User: The target is a PqqD family protein from Candidatus Cryptobacteroides sp., possibly one domain of it, and the binder is a 94-residue minibinder.
Target sequence: MKIRNRHNIRLRKMGSRYMIVNPSSSAINMTDVYTLNESAAFLMRKCLDSESFEIADLVSWLMEEYDVAPELATADATATAEEWLRLELAES
Starting binder sequence: SEEDEEFVLKQVKKYLRYILKKLAKEILTMNKEELSDLQEILIELMIEFMEKVVEEYDLDVDYEKMKKKIKKMVMKELKKVLENGGNEDDFFNN

The predicted pose of the binder on its target:
Amino acid sequence: MKIRNRHNIRLRKMGSRYMIVNPSSSAINMTDVYTLNESAAFLMRKCLDSESFEIADLVSWLMEEYDVAPELATADATATAEEWLRLELAES
Amino acid sequence: SEEDEEFVLKQVKKYLRYILKKLAKEILTMNKEELSDLQEILIELMIEFMEKVVEEYDLDVDYEKMKKKIKKMVMKELKKVLENGGNEDDFFNN
Repeated sequence: MKIRNRHNIRLRKMGSRYMIVNPSSSAINMTDVYTLNESAAFLMRKCLDSESFEIADLVSWLMEEYDVAPELATADATATAEEWLRLELAES
Repeated sequence: SEEDEEFVLKQVKKYLRYILKKLAKEILTMNKEELSDLQEILIELMIEFMEKVVEEYDLDVDYEKMKKKIKKMVMKELKKVLENGGNEDDFFNN
């Protein structure tokens, strides 16, 4: 399943934390914000630099950057992608 | 106009309080550097939101005056969150 980010999403650093800004097309529909932990922010940066991605890409990126088992990386990547789709930060 | 400016500030405050309520618990765990960065981000977001409201409703406002008021509003509202200690029901009361 190919997934892609909404193109207006911005990632902002706040000390050791990260915030996502998800702009609305209308002032009446307020821009929403979310915070991300470090690994989710790392994944979001990779995704924003890519035209599209699959959950397998997220797993590979997590395993390359962190010393985690494939099972943990897969669970984390899947949960992250599902949440981003739910929040409309990504689409498929 | 003064009416347009009051309308815009009302919309900005409503949006700012929405964000602060959403982030309130996390804000209470932030260190000084994180809070400073958050304050800067909020000011930028509120100014951008103000600009969108002005454009969408074709309003007449003094941008520099509005930016100064928005900066003061963000500092004041963030201080209220820190002072209310994470009690969501009491955020922004008076």
Which part of the target does the binder cover, and with what?

Advisor: The site is made of strand residues, Arg10 to Met14, Arg17 to Val21 and Asp32 to Thr35, plus nearby loops that include Gly15, Ser16 and Ile28 to Thr31. It mixes positive charge (Arg10, Arg12, Lys13, Arg17) with greasy side chains (Met14, Met19, Val21, Met30, Val33) and one acid, Asp32. The binder covers it with helix 1, helix 2 and the loop between them. Every structure and ranking here is a model's prediction; no experiment has checked any of them.

User: Start with Glu44Asp and Glu55Lys. In helix 2, binder Glu44 forms a salt bridge with target Arg12, while Glu55 has no steady contact. How does the variant rank?

Advisor: It ranks level with the starting design, which stays the running best. Asp44 keeps the salt bridge to Arg12, and Lys55 still meets nothing. Probably the negative charge matters more here than the side chain's length.

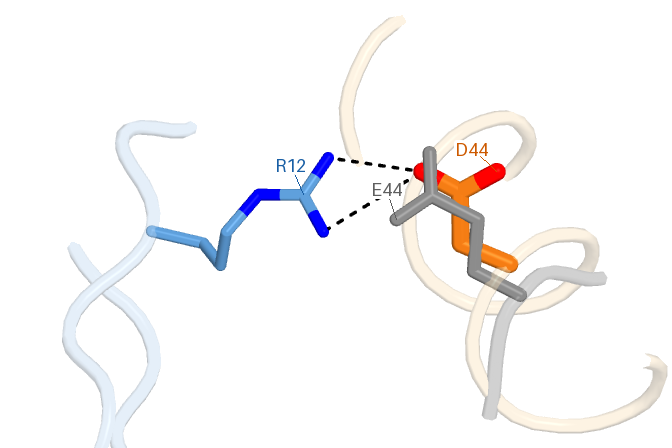
Glu44Asp beside target Arg12, with the old side chain gray, the new one orange and the target blue. These views use one predicted model apiece and draw its polar contacts as dashes; only those that persist from model to model count as bonds in the text.

User: What about Leu28Val and Lys32Asp, near the end of helix 1 and the start of helix 2? Neither old residue has a steady target contact.

Advisor: Again there is no real difference in rank, and the starting design is kept. Neither new side chain reaches the target, which fits the flat result.

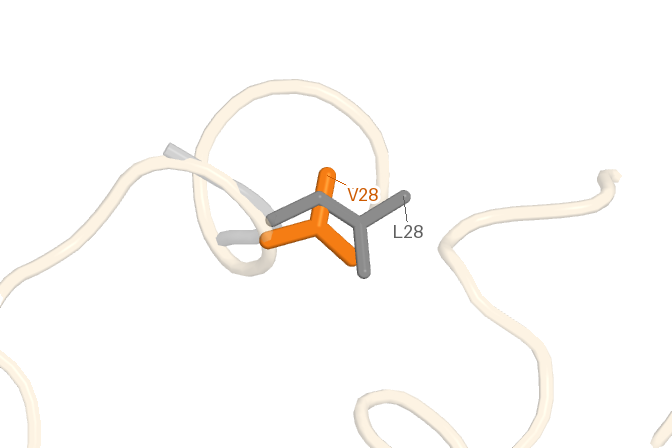
Leu28Val on the binder, with no target residue close enough to be drawn.

User: Consider Glu26Pro with Leu45Ile. Glu26, in helix 1, has a salt bridge with target Arg17 and both a hydrogen bond and packing with Thr35. Leu45, in helix 2, packs against Val21.

Advisor: This variant scores below the running best, so neither substitution is carried forward. Pro26 only grazes Arg17 and Thr35, whereas Ile45 still packs against Val21. Proline has no charge to offer Arg17 and fits poorly inside a helix, a likely cause, though the pairing leaves some doubt.

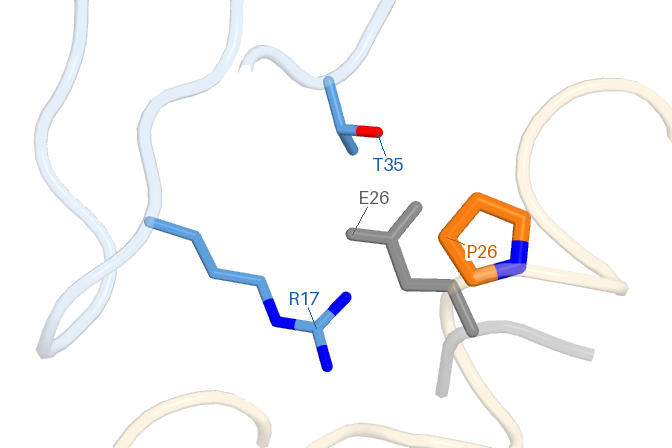
Glu26Pro near target Arg17 and Thr35.

User: Now Leu38Ile and Leu45Met, both in helix 2. Leu38 packs on target Met14, and Leu45 on Val21.

Advisor: The pair ranks lower, and the starting design remains in place. Yet both contacts survive, and binder Met30 and Ile41 gain packing on target Met14 and Met19. The contacts don't explain the drop.

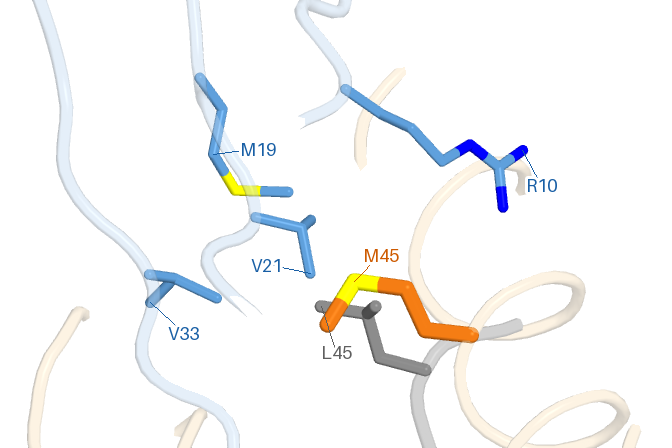
Leu45Met near target Arg10, Met19, Val21 and Val33.

User: Glu26 comes up again, this time as Glu26Asp, with Met66Glu in helix 3. Glu26 still has its Arg17 salt bridge and Thr35 contacts; Met66 touches nothing on the target.

Advisor: On score, the variant and the running best are about even, so nothing changes. Asp26 keeps the hydrogen bond to Thr35 but loses the salt bridge, and Glu66 stays clear of the target. That suggests the salt bridge at position 26 is not essential.

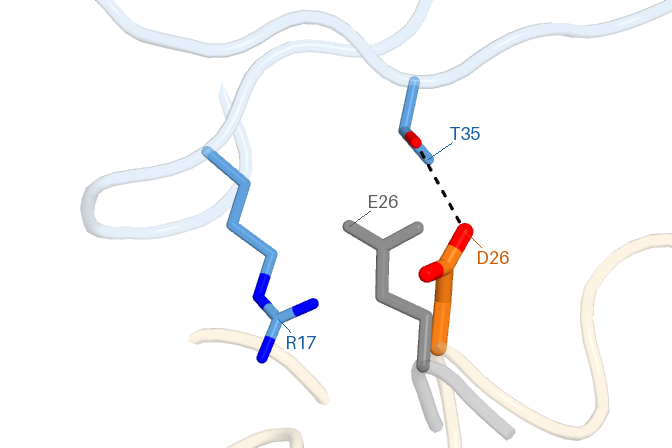
Glu26Asp near target Arg17 and Thr35.

User: Take Lys22Tyr and Glu34Lys. Lys22, in helix 1, pairs with target Asp32, hydrogen-bonds to the backbone of Val33 and packs on Tyr34. Glu34, in helix 2, pairs with Arg17, hydrogen-bonds to Ser16 and packs on Met14.

Advisor: It falls far below the running best, which is retained. The model no longer settles on a reliable placement, so no new contacts can be read. A plausible reason is charge: Tyr22 cannot pair with Asp32, and Lys34 would put a positive group near Arg17.

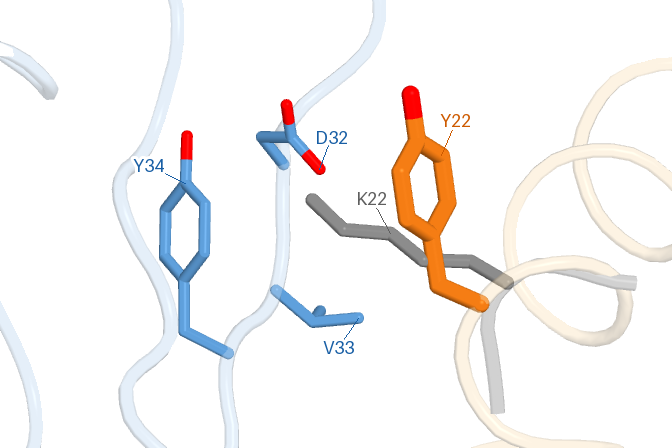
Lys22Tyr laid onto the earlier design's pose, near target Asp32, Val33 and Tyr34.

User: Next, Asp37Asn and Glu56Lys in helix 2. Asp37 packs on target Met14 and hydrogen-bonds to the backbone of Gly15; Glu56 hydrogen-bonds to Ser26 and to the backbone of Ala27.

Advisor: The variant scores lower, and both acids stay in the running best. Asn37 still packs on Met14 but loses the bond to Gly15, while Lys56 packs on Ile28 instead. Elsewhere, Glu26 loses its salt bridge with Arg17. The loss of hydrogen bonds at both sites may contribute, but the two shares cannot be separated.

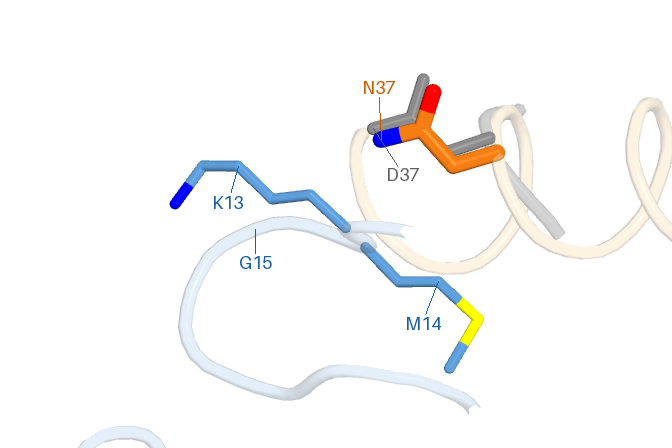
Asp37Asn near target Lys13, Met14 and Gly15.

User: How does Tyr15Gln fare alongside Leu45Met? Tyr15, in helix 1, packs on target Met30 and Thr31 and hydrogen-bonds to the backbone of Thr31. Leu45 packs on Val21.

Advisor: This variant ranks higher and becomes the running best, so Gln15 and Met45 are carried forward. Gln15 reproduces all of Tyr15's contacts, Met45 still packs on Val21, and binder Met30 now also packs on target Met14. Gln15 appears to do the same job with a smaller polar side chain, but contacts this similar don't account for the gain.

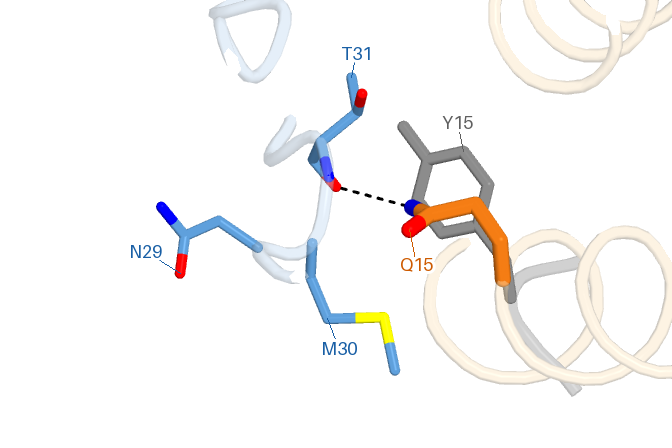
Tyr15Gln near target Asn29, Met30 and Thr31.

User: With those two in place, what do Leu38Ile and Val53Thr do? Both sit in helix 2, Leu38 packing on target Met14 and Val53 on Ala27.

Advisor: They score below the new running best, which keeps Leu38 and Val53. Ile38 still packs on Met14, but Thr53 has no steady contact. Threonine is more polar than valine, so it may suit Ala27 less well, though Ile38 could share the blame.

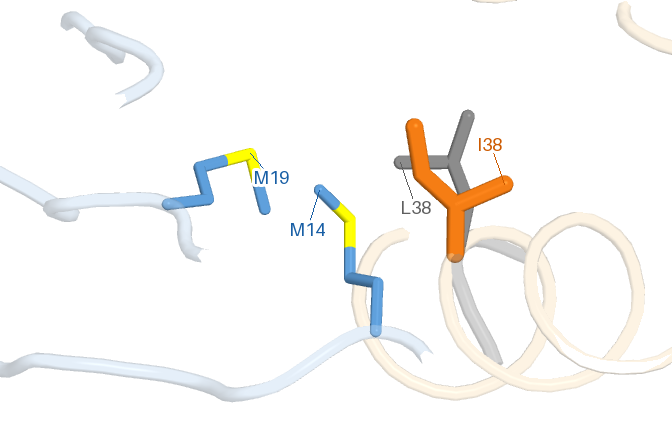
Leu38Ile near target Met14 and Met19.

User: And Gln11Met in helix 1 with Lys32Asp in helix 2, where neither old residue has a steady contact?

Advisor: The ranking hardly moves, and the running best is unchanged. Met11 just brushes Ala27, and Asp32 of the binder touches nothing. Such slight contact probably adds little.

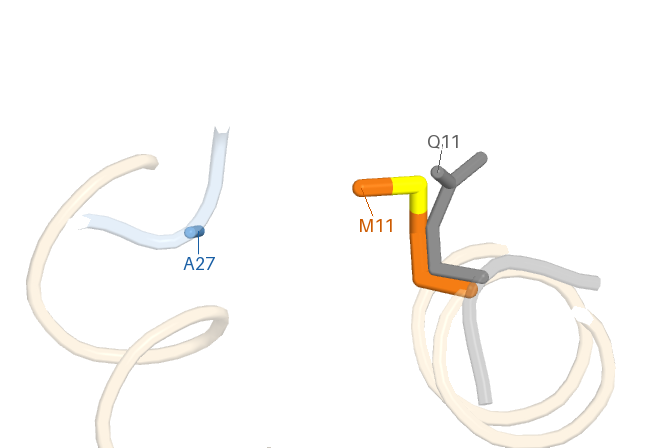
Gln11Met near target Ala27.

User: Look at Met30Asp with Glu44Gln. Binder Met30, in the loop between the helices, packs on target Met14 and Arg17; Glu44 holds its salt bridge with Arg12.

Advisor: The variant drops far down the ranking and is not kept. Its predicted placement is too uncertain for contacts to be read. One possible factor is that Gln44 lacks the charge to pair with Arg12, but Asp30 may matter as much.

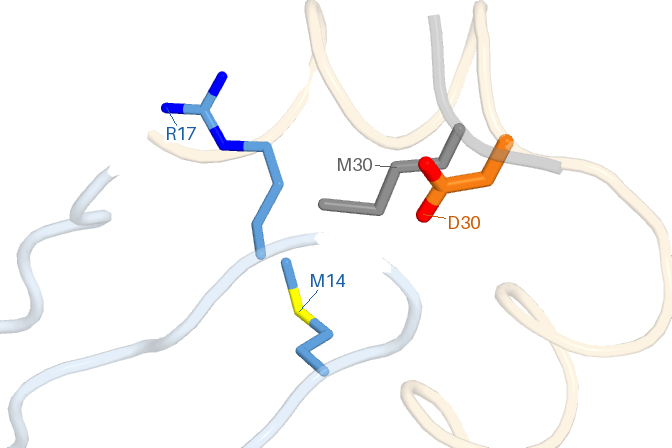
Met30Asp near target Met14 and Arg17.

User: Does Glu44His do any better, paired with Glu56Gln? Glu44 bridges to target Arg12, and in the running best Glu56 packs on Ala27.

Advisor: No, this one also ranks below the running best, and both glutamates remain. His44 has no steady contact, while Gln56 keeps its packing and adds a hydrogen bond to the backbone of Ala27. Lys22 also stops packing on Tyr34. The lost negative charge opposite Arg12 is the likelier problem, though not an isolated one.

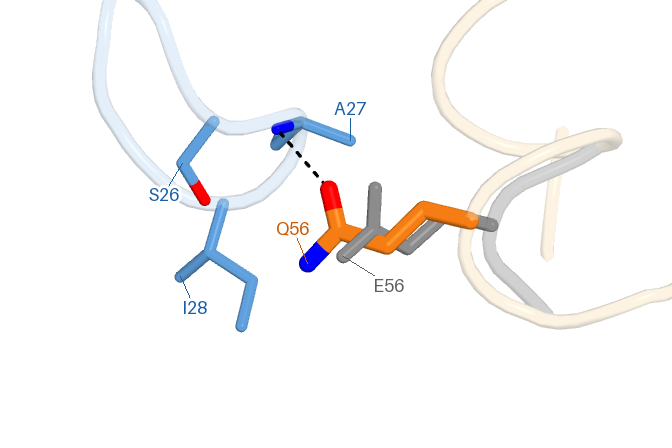
Glu56Gln near target Ser26, Ala27 and Ile28.

User: What about Ile41Val and Glu56Pro in helix 2? Ile41 packs on target Arg12, Met14 and Met19, and Glu56 on Ala27.

Advisor: Together they score lower, and the running best stands. Val41 keeps Arg12 and Met19 but loses Met14, and Pro56 loses Ala27. Binder Lys14 and Met30 also let go of target Met30 and Met14, respectively. Valine is smaller than isoleucine, which may explain the thinner packing at position 41.

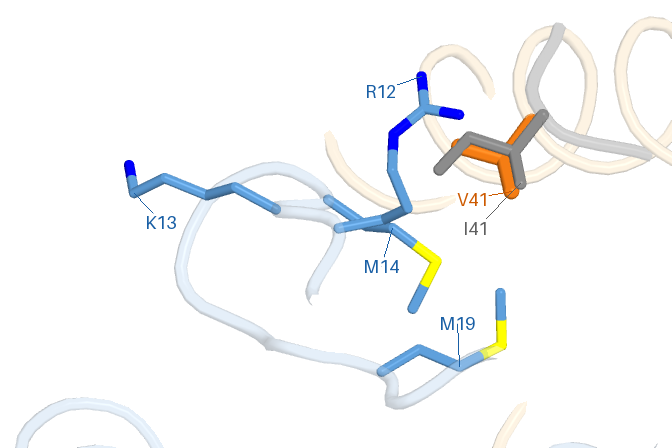
Ile41Val near target Arg12, Lys13, Met14 and Met19.

User: Now Gln15Asn and Glu26Trp, both in helix 1. Gln15 packs on target Met30 and Thr31 and hydrogen-bonds to the backbone of Thr31. Glu26 has the Arg17 salt bridge and the Thr35 contacts.

Advisor: The variant ranks far higher and is the new running best, carrying Asn15 and Trp26 forward with Met45. Asn15 keeps the old contacts and adds a hydrogen bond to Thr31's side chain. Trp26 gives up the salt bridge but packs on Met14, Arg17, Tyr18, Met19 and Thr35. Its large aromatic surface probably helps, although Asn15 arrives at the same time.

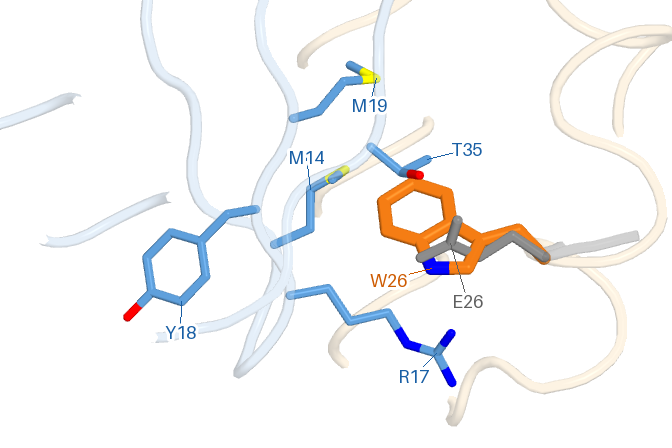
Glu26Trp near target Met14, Arg17, Tyr18, Met19 and Thr35.

User: From there, try Leu23His and Met46Ser. Leu23, in helix 1, packs on target Val33; Met46, in helix 2, only skims Thr31.

Advisor: The score is far below the running best, so Leu23 and Met46 stay. His23 still packs on Val33 and even hydrogen-bonds to its backbone, while Ser46 touches nothing. Binder Tyr18 loses its packing on Ile28 and Asp32. Histidine's polarity may suit this greasy spot badly, but the contacts alone don't explain so large a fall.

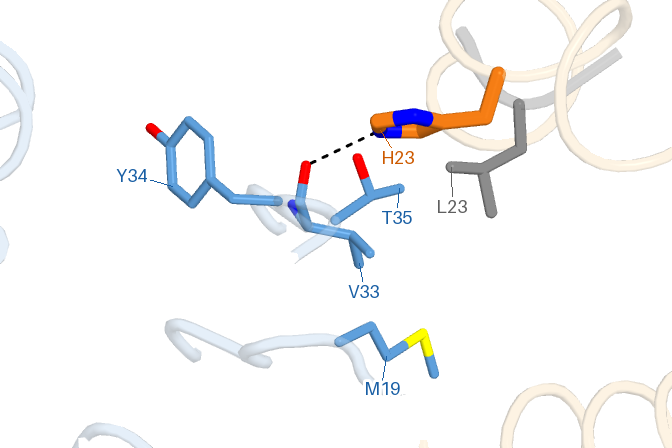
Leu23His near target Met19, Val33, Tyr34 and Thr35.

User: Suppose Trp26Pro is combined with Met30Gly. Trp26 packs on target Met14, Arg17, Tyr18, Met19 and Thr35, and binder Met30 packs on Arg17.

Advisor: That variant ranks far lower, and Trp26 and Met30 are retained. Pro26 packs only on Thr35, with a hydrogen bond from its backbone to Arg17, and Gly30 scarcely meets Arg17. Both substitutions strip away side-chain surface, a likely reason for the fall, but their effects can't be split.

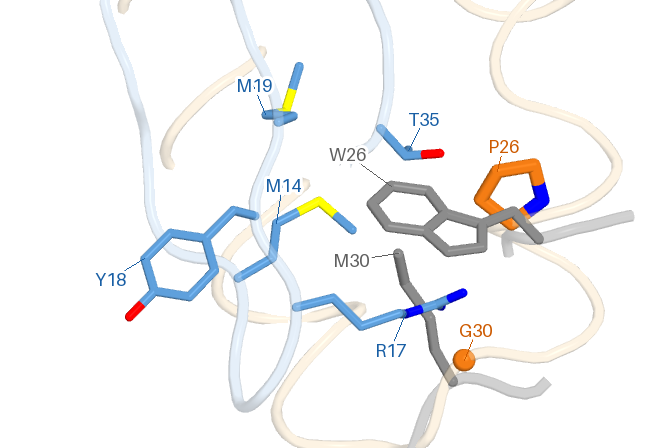
Trp26Pro and Met30Gly near target Met14, Arg17, Tyr18, Met19 and Thr35.

User: And Tyr18Phe with Glu44Ser? Binder Tyr18, in helix 1, packs on target Ile28, Met30 and Asp32 and hydrogen-bonds to Asp32. Glu44 bridges to Arg12.

Advisor: It, too, lands far below the running best, which keeps both residues. Phe18 packs only on Met30, and Ser44 makes no steady contact. Lys22 also loses its salt bridge with Asp32. Phenylalanine lacks tyrosine's hydroxyl and serine carries no charge, so polar links to both Asp32 and Arg12 disappear; which loss costs more is unknown.

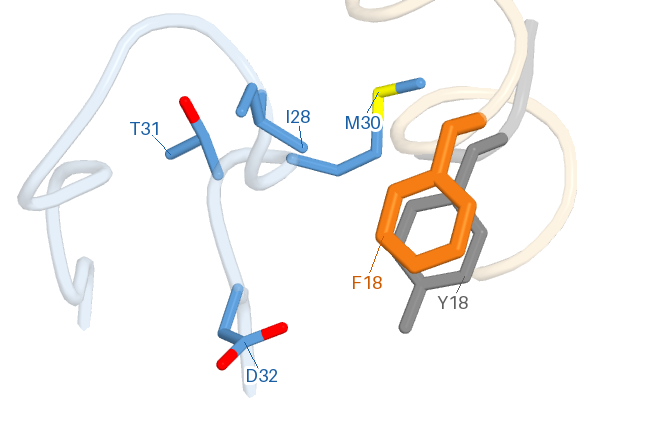
Tyr18Phe near target Ile28, Met30, Thr31 and Asp32.

User: Which design comes out on top, and what does this target want from a binder?

Advisor: The overall best is the starting design with Tyr15Asn, Glu26Trp and Leu45Met, and it ranks far above the start.
Final binder sequence: SEEDEEFVLKQVKKNLRYILKKLAKWILTMNKEELSDLQEILIEMMIEFMEKVVEEYDLDVDYEKMKKKIKKMVMKELKKVLENGGNEDDFFNN

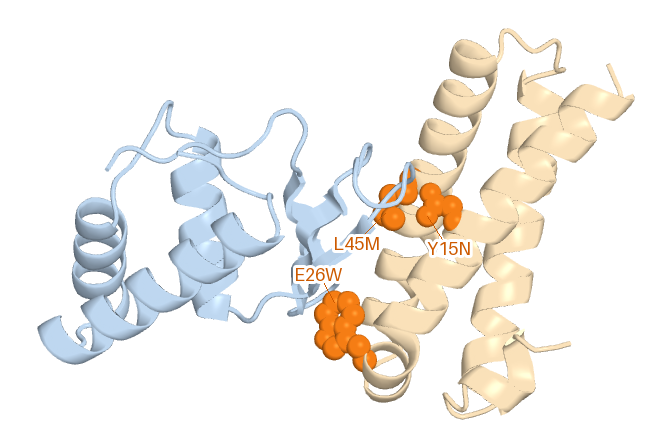
The whole final complex, with the target pale blue, the binder pale orange and the changed side chains as orange spheres.

User: And the lessons, position by position?

Advisor: The predictions favor a broad aromatic at binder position 26, spread over Met14, Arg17, Met19 and Thr35. Aspartate is tolerated there, but proline appears only in variants that score lower. At position 15 they favor a compact amide that hydrogen-bonds to Thr31; Gln and then Asn each arrive with a gain, though never alone.

Charge should complement the target. An acid at 44 suits Arg12: Asp holds level, while Gln, His and Ser all sit in lower-ranked variants, each with a second substitution. Glu34 and Glu48 face Arg17 and Arg10 in the same way, though position 48 is untested. Lys22 and Tyr18 both serve Asp32, and Tyr18's hydroxyl looks worth keeping.

Greasy side chains belong at 23, 38 and 41, against Val33 and Met14. Leucine at 38 is favored over isoleucine, for reasons the contacts don't show. Position 45 also wants a greasy residue, but Met appears in both a lower-ranked and a higher-ranked variant, so its own value is unclear. Met30 in the loop and Asp37 also look worth keeping.

What to avoid is proline within the helices, a positive charge near Arg17 and a polar residue at 23, with the caution that each was tried only alongside another change. Positions off the interface, such as 28, 32, 55 and 66, seem free to vary, but changes there bring no predicted gain.